Nanobody substitutions at a mixed charged and nonpolar site on Immunity protein 50

This site on Immunity protein 50, from Bacillales, sets acidic, basic and nonpolar side chains close together along a helix and an adjoining loop. A binder that covers the nonpolar groups must also compensate the charges and backbone groups that it strips of water. Here, variants of a nanobody were compared in turn with the running best, initially the starting design. All structures and binding effects were computed, and none was measured.

Target sequence: MFVMNLEDVNLEMDKINAYLRRCLWMDFEFCMMSAGQIVLSGSIDQSNEYAIDIVFDQPYFVSTLFLWHTDTSKVFIELASEDEEIEFNKKYRTEIGNYIFKINVEYFDRPPIFIAAKKISCIILDENPFREQ

Starting nanobody: EVQLVESGGGVVQPGRSLRLSCAASGFTFSKYLMHWVRQAPGKGLEWIGWIDSDGDTLYNPSLKSLVTISRDDSTNTLYLQMNSLRAEDTAIYYCARLRQGNLNNGGNYWGKGTLVTVSS

Predicted complex (target, then binder):
């Protein structure tokens, strides 16, 4: 069973969180699902090209909004806590080898986005999306 | 401290059945999803299955017909029933409490293992 090692998962999440902390805002959308992959894409407005792609390989589960505004002053993505893992695995009968990612959404009354997948990648498409406003 | 101790291994003839036990201590056993994993000589770890706090199970599809996992929360004990044992079932059998369903996670808790040898 092939699983991305935890150190590399943490590195990708750190890269995502550090990038977004430098941003004034970011709008994410559920951009693509294909065989073996889902992509969340961020941009500063709908007329701009994407600034960041977050790619999940071999996804098992996704609960997401199609569009959302991110509070870039908070942690964007982290792994589920052990208590969250227990409840998630019980509820969704998660196959071995999946990381459970929790993504923060801005509004308190919305549940977190959860994605269970074997791999995560951060692709920064624009290092400074606010340079030409 | 989390402790997991397997027992019930030994030498058995092909076609026989064997039940392994895992005694758990140092945590609230009834709250945790528990795993069985095995390692044949010279091979990597092979996941057998898990059992959740309600007693629901999920098995490795290749082993599903050969194994049954159960638990007794009143005695903090995890069980693995194996039937129709074959020579390829010779392995060290581990019970485990795993994080993120990942066999190589440093946050995992493993027993010492119990050896099962299937030979005529």
């Amino acid at each position: 069973m092939f699983v991305m090692n935890l150190e590399d998962v943490n590195l990708e999440m750190d890269k995502i969180n550090a990038y977004l902390r430098r941003c004034l805002w970011m709008d994410f959308e559920f951009c693509m699902m294909s065989a073996g992959q889902i992509v969340l894409s961020g941009s500063i407005d709908q007329s701009n090209e994407y600034a960041i792609d977050i790619v999940f390989d071999q996804p098992y589960f996704v609960s997401t909004l199609f569009l959302w505004h991110t509070d870039t002053s908070k942690v964007f993505i982290e792994l589920a806590s052990e208590d969250e893992e227990i409840e998630f695995n019980k509820k969704y009968r998660t196959e071995i080898g999946n990381y459970i990612f929790k993504i923060n959404v801005e509004y308190f009354d919305r549940p977190p986005i959860f994605i269970a997948a074997k791999k995560i990648s951060c692709i920064i498409l624009d290092e400074n999306p606010f340079r030409e406003q | 401290e989390v402790q997991l101790v397997e027992s019930g291994g030994g030498v058995v003839q092909p076609g026989r059945s064997l039940r392994l036990s895992c005694a758990a201590s140092g945590f609230t056993f009834s709250k945790y999803l528990m795993h069985w994993v095995r390692q044949a000589p010279g091979k990597g770890l092979e996941w057998i299955g898990w059992i959740d706090s309600d007693g629901d199970t999920l098995y490795n599809p290749s082993l599903k017909s050969l194994v049954t996992i159960s638990r007794d929360d009143s005695t903090n004990t995890l069980y693995l029933q194996m039937n129709s044992l074959r020579a390829e079932d010779t392995a060290i059998y581990y019970c485990a409490r795993l994080r993120q369903g990942n066999l190589n996670n440093g946050g995992n808790y493993w027993g010492k293992g119990t050896l099962v040898t299937v030979s005529s």

Numbering is sequential along each chain and follows no antibody scheme. Residues belong to the binder unless assigned to the target.

1. The first candidate combined Trp50Glu in CDR2 with Gln100Lys and Asn102Lys in CDR3. Trp50 had rested against target Arg93 and hydrogen-bonded to the backbone of target Thr94. Gln100 had bonded to target Ala80, Glu85 and Ile100, and Asn102 to target Tyr99. When these substitutions went in, predicted affinity fell sharply. No reliable complex emerged, perhaps because charged replacements could not reproduce the aromatic packing and amide hydrogen bonds.

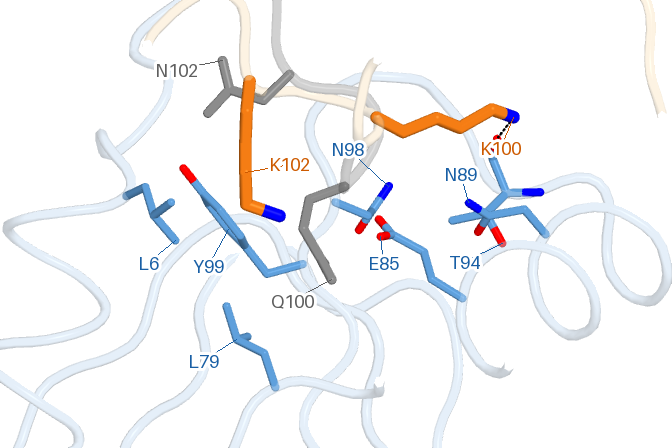
Gln100Lys and Asn102Lys near target Glu85, Asn89 and Tyr99, with old side chains gray, new ones orange and target residues blue. Each close-up shows one of several predicted models, with close polar atoms joined by dashes; only those that persist from model to model count as bonds in the text.

2. Tyr32Asp in CDR1 was paired with Leu58Asp in CDR2. Tyr32 had lain against target Glu82 and Ile86, while Leu58 grazed target Arg93 through Glu95. The pair probably left the binder holding far less tightly, by prediction. Its placement became uncertain. Asp32 would plausibly have uncovered the target's isoleucine and repelled its glutamate, although Asp58 may have contributed.

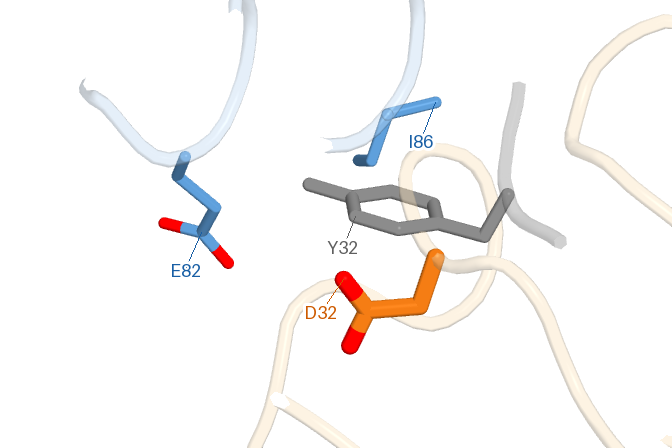
Tyr32Asp beside target Glu82 and Ile86.

3. Asp54Ser in CDR2 came with Gly101Arg in CDR3. Asp54 had formed a salt bridge with target Lys90, and Gly101 a backbone-to-backbone hydrogen bond with target Gly97. If both were introduced, the computed verdict for binding was severe impairment. New contacts could not be assigned. Losing the charge pair or crowding the target's loop could each have been responsible.

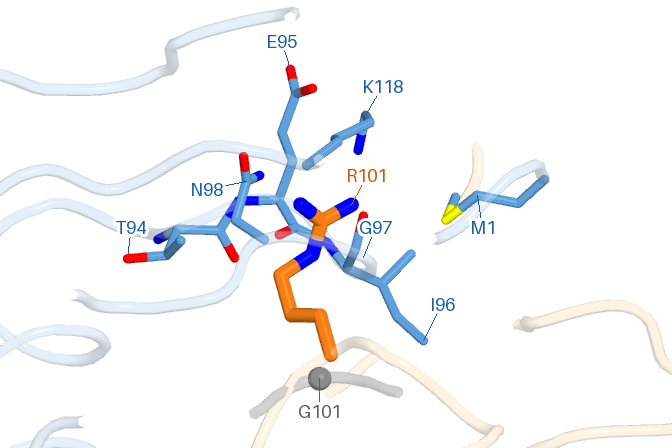
Gly101Arg laid onto the earlier design's pose, near target Thr94 through Asn98.

4. Ser53Val, Asp54Ser and Leu58Ile all altered CDR2. Ser53 and Asp54 had made polar contacts with target Lys90, and Leu58 had skimmed the target's loop. In silico, the set lowered affinity greatly. The model gave no dependable arrangement, possibly because the lysine had lost both its hydroxyl and its carboxylate partner.

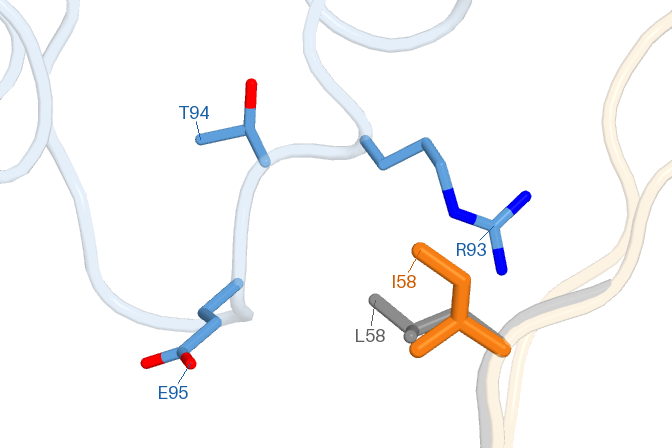
Leu58Ile superimposed on the earlier design's pose, beside target Arg93, Thr94 and Glu95.

5. Arg97Tyr alone replaced a CDR3 residue that had formed a salt bridge with target Glu82. When tyrosine took its place, predicted affinity dropped steeply. The binder had no well-defined position on the target, suggesting that a neutral ring could not stand in for the positive charge.

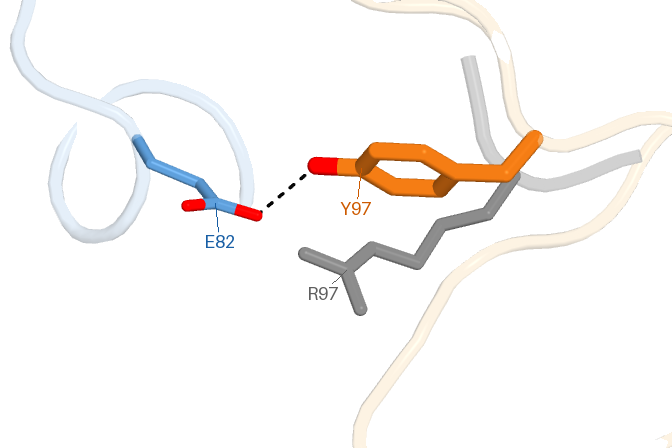
Arg97Tyr beside target Glu82.

6. Leu58Ile was next combined with Arg99Tyr in CDR3. Leu58 had made only slight contact, whereas Arg99 had leaned on target Glu82 and paired with target Glu85. The candidate was expected to bind far less tightly, and its contacts were unresolved. Loss of another salt bridge was a likely cause, but neither substitution was tested alone.

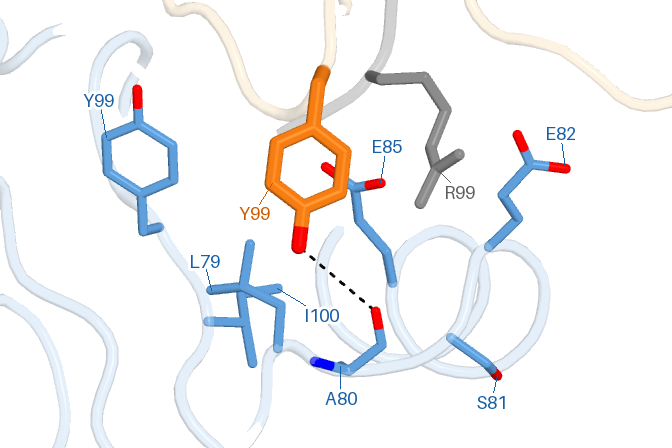
Arg99Tyr near target Ala80, Glu82 and Glu85.

7. Leu33Ile changed a CDR1 residue that had only brushed target Asn89. With isoleucine introduced, the computed verdict was improvement, and this candidate became the running best. Ile33 lightly touched target Ile86, Asn89 and Lys90. Branching nearer the backbone may have suited the target's helix, though such faint contacts hardly explained the gain.

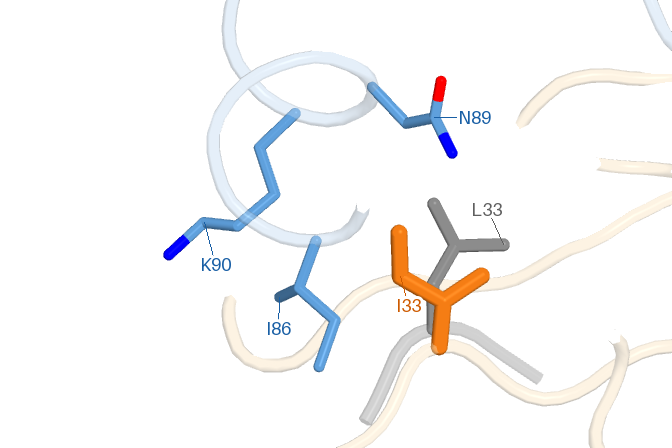
Leu33Ile near target Ile86, Asn89 and Lys90.

8. Lys31Arg in CDR1 joined Asp52Glu and Leu58Tyr in CDR2. In the running best, Lys31 formed a salt bridge with target Asp83, Asp52 lay against target Lys90, and Leu58 against target Arg93. In silico, the substitutions lowered affinity greatly. No trustworthy complex resulted. Charges were conserved while every side chain grew, so crowding was a reasonable inference.

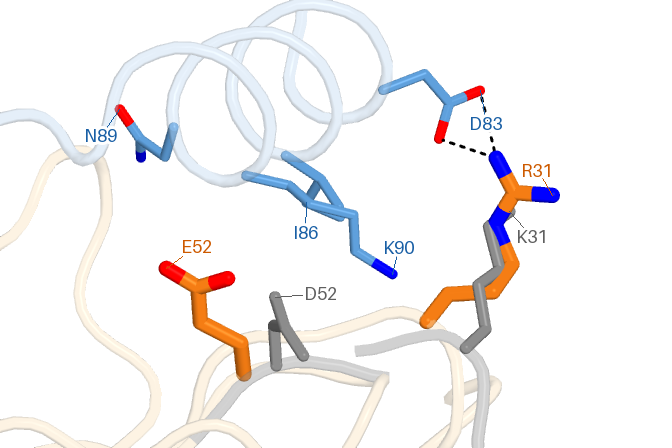
Lys31Arg and Asp52Glu near target Asp83, Ile86 and Lys90.

9. Tyr32Leu and Asp52Arg replaced the ring covering target Glu82 and Ile86 and the acid adjoining target Lys90. When both went in, predicted affinity fell far below that of the running best. The binder could not be placed with confidence. Arginine may have repelled the lysine, and leucine may have covered the helix less well.

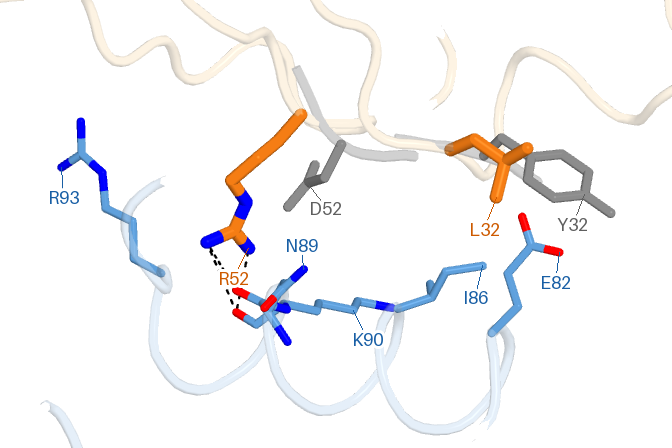
Asp52Arg and Tyr32Leu near target Glu82, Ile86, Lys90 and Arg93.

10. This candidate carried Lys31Leu, Thr57Tyr and Gln100Tyr. Lys31 had paired with target Asp83, the backbone of Thr57 in CDR2 had bonded to target Arg93, and Gln100 had bonded to target Ala80, Glu85 and Ile100. By prediction, the binder probably held much less tightly. Its geometry was unsettled, and one possible reason was that a rigid ring fitted poorly where glutamine had reached in.

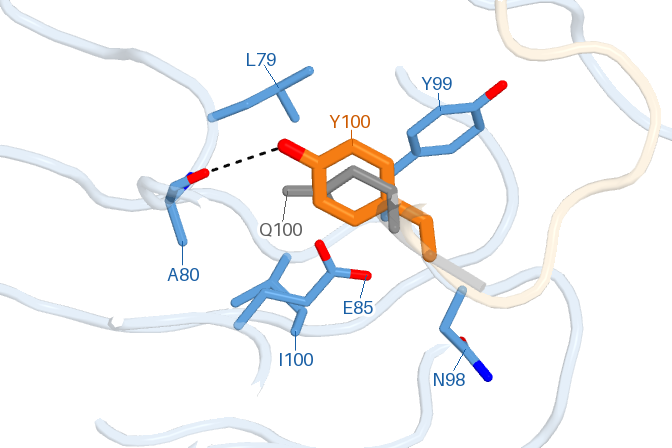
Gln100Tyr among target Leu79, Ala80, Glu85, Tyr99 and Ile100.

11. Lys31Ile and Gln100Ser replaced the same partner of target Asp83 and the same hydrogen-bonding glutamine. If these were introduced, the modelled verdict was improvement, and both passed into the running best. Ile31 grazed target Ile86. Ser100 kept its backbone bond to target Glu85, nestled against target Ile100 and bonded to target Asn89, while Gly101 lost its bond to target Gly97. The salt bridge at position 31 thus appeared dispensable, but neither substitution could claim the gain alone.

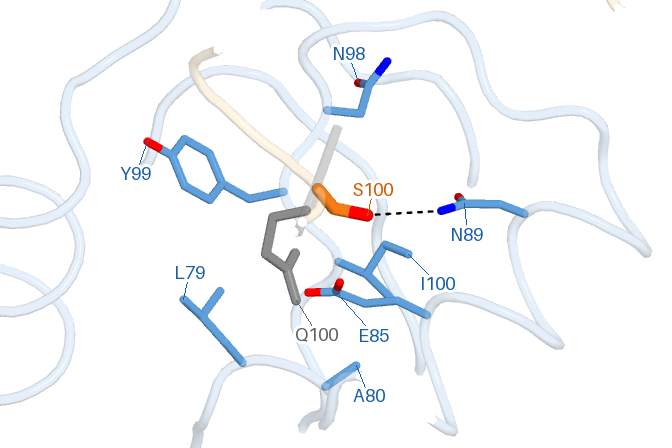
Gln100Ser near target Glu85, Asn89 and Ile100.

12. Ser100Gln, Asn102Ser and Gly106Pro all lay in CDR3. Ser100 had contacted target Glu85, Asn89 and Ile100, Asn102 had engaged target Val3, and Gly106 had no lasting partner. In silico, the set raised affinity, and it was carried forward. Gln100 now bonded to target Asn89 and the backbone of target Glu95, Gly97 and Asn98. The Ser102 backbone bonded to target Tyr99, and Pro106 just reached target Leu6. Elsewhere, Trp50 regained its bond to target Thr94, while Leu103 lost its packing against target Ile96. CDR3 may have settled differently, perhaps stiffened by proline.

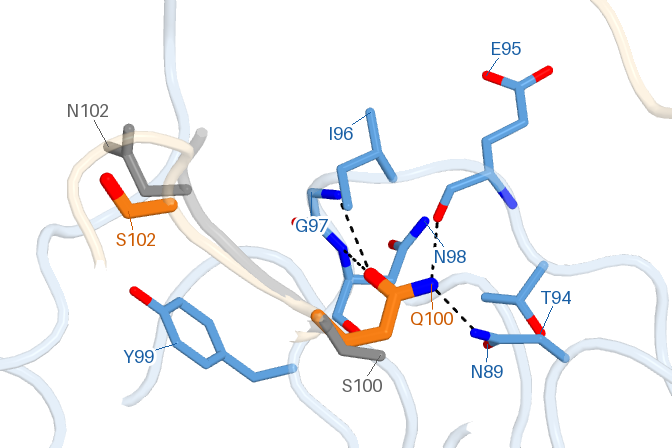
Ser100Gln and Asn102Ser near target Asn89 and Thr94 through Tyr99.

13. Gly101Val added a branched side chain where glycine had lightly touched target Val3 and Ile96 through Tyr99. When valine went in, predicted affinity fell sharply. Val101 pressed against target Thr94 and Ile96 and made a backbone bond to target Gly97. Gln100 also gained contacts, but Ile33, Trp47 and Leu98 lost packing against target Ile86, Glu95 and Ile96, respectively. The added bulk seemingly bought local contact at the expense of the wider fit.

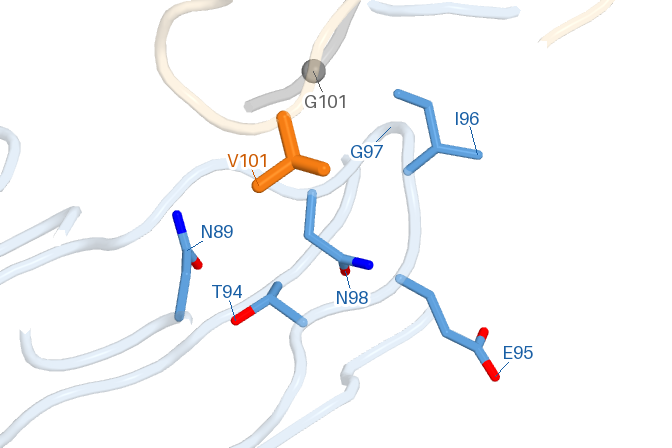
Gly101Val near target Thr94, Ile96 and Gly97, with the old binder laid onto the new pose.

14. Ser53Asp, Arg99Lys and Gly101Ser came together. Ser53 had brushed target Lys90, and Gly101 the target's loop, while Arg99 had paired with target Glu85 and bonded to the backbone of target Ala80. The candidate was expected to bind far less tightly, and no credible complex was obtained. Lysine may have lacked arginine's hydrogen-bonding geometry, or even serine may have been too large at 101. An effect of Asp53 could not be excluded.

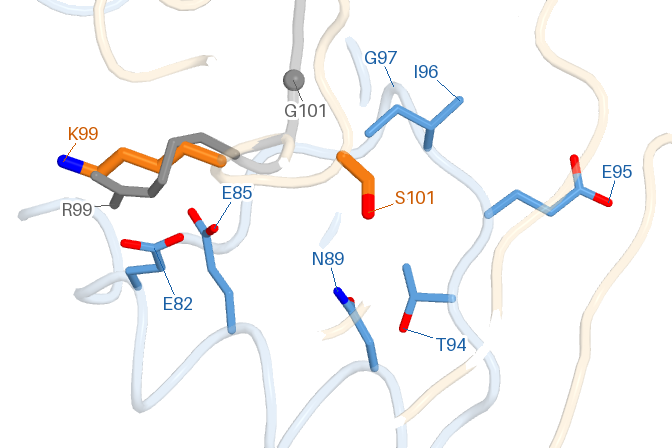
Gly101Ser and Arg99Lys laid onto the earlier design's pose, near target Glu82, Glu85 and Ile96.

15. Gln100Ser alone removed the amide that had bonded to the backbone of the target's loop. With serine introduced, the computed verdict was essentially no change, and the running best stood. Ser100 bonded to target Glu85 and Asn89, and Gly101 gained a backbone bond to target Asn98, perhaps offsetting contacts lost by Ile33, Trp47 and Trp50. The gain in candidate 12 therefore probably came from Asn102Ser, Gly106Pro or both.

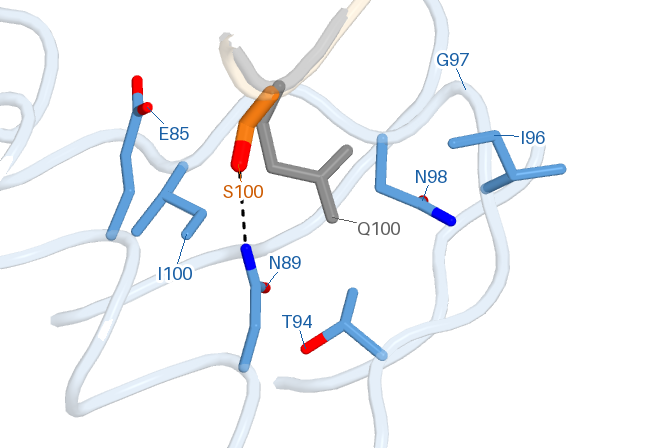
Gln100Ser near target Glu85, Asn89, Gly97 and Asn98.

The overall best was candidate 12, predicted to bind far better than the starting design. It carried Lys31Ile, Leu33Ile, Asn102Ser and Gly106Pro, with glutamine again at position 100.

Final nanobody: EVQLVESGGGVVQPGRSLRLSCAASGFTFSIYIMHWVRQAPGKGLEWIGWIDSDGDTLYNPSLKSLVTISRDDSTNTLYLQMNSLRAEDTAIYYCARLRQGSLNNPGNYWGKGTLVTVSS

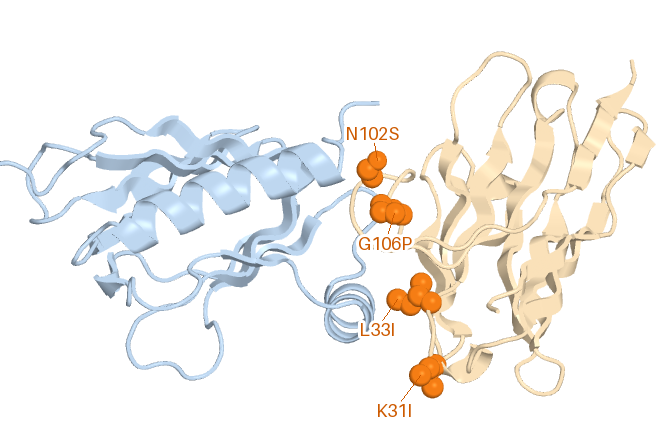
The whole final complex, with the target pale blue, the binder pale orange and side chains that differ from the start as orange spheres.

The predictions favored a binder that answered the charges on the target's helix, with Arg97 facing target Glu82, Arg99 facing target Glu85 and Asp54 facing target Lys90. Of these, only Arg97 was tested alone. Around them, the favored design placed aromatic Tyr32 and branched Ile33 against target Ile86, Trp50 and Leu58 against target Arg93, and framework Trp47 and CDR3 Leu98 against target Ile96. Position 100 accepted glutamine or serine, both neutral hydrogen-bonding residues, while Ile31, Ser102 and Pro106 were supported only in combinations. The predictions argued against bulk in place of Gly101 and, less directly, against lysine or tyrosine at 100, larger residues at 52, and removal of the aromatic rings at 32 and 50.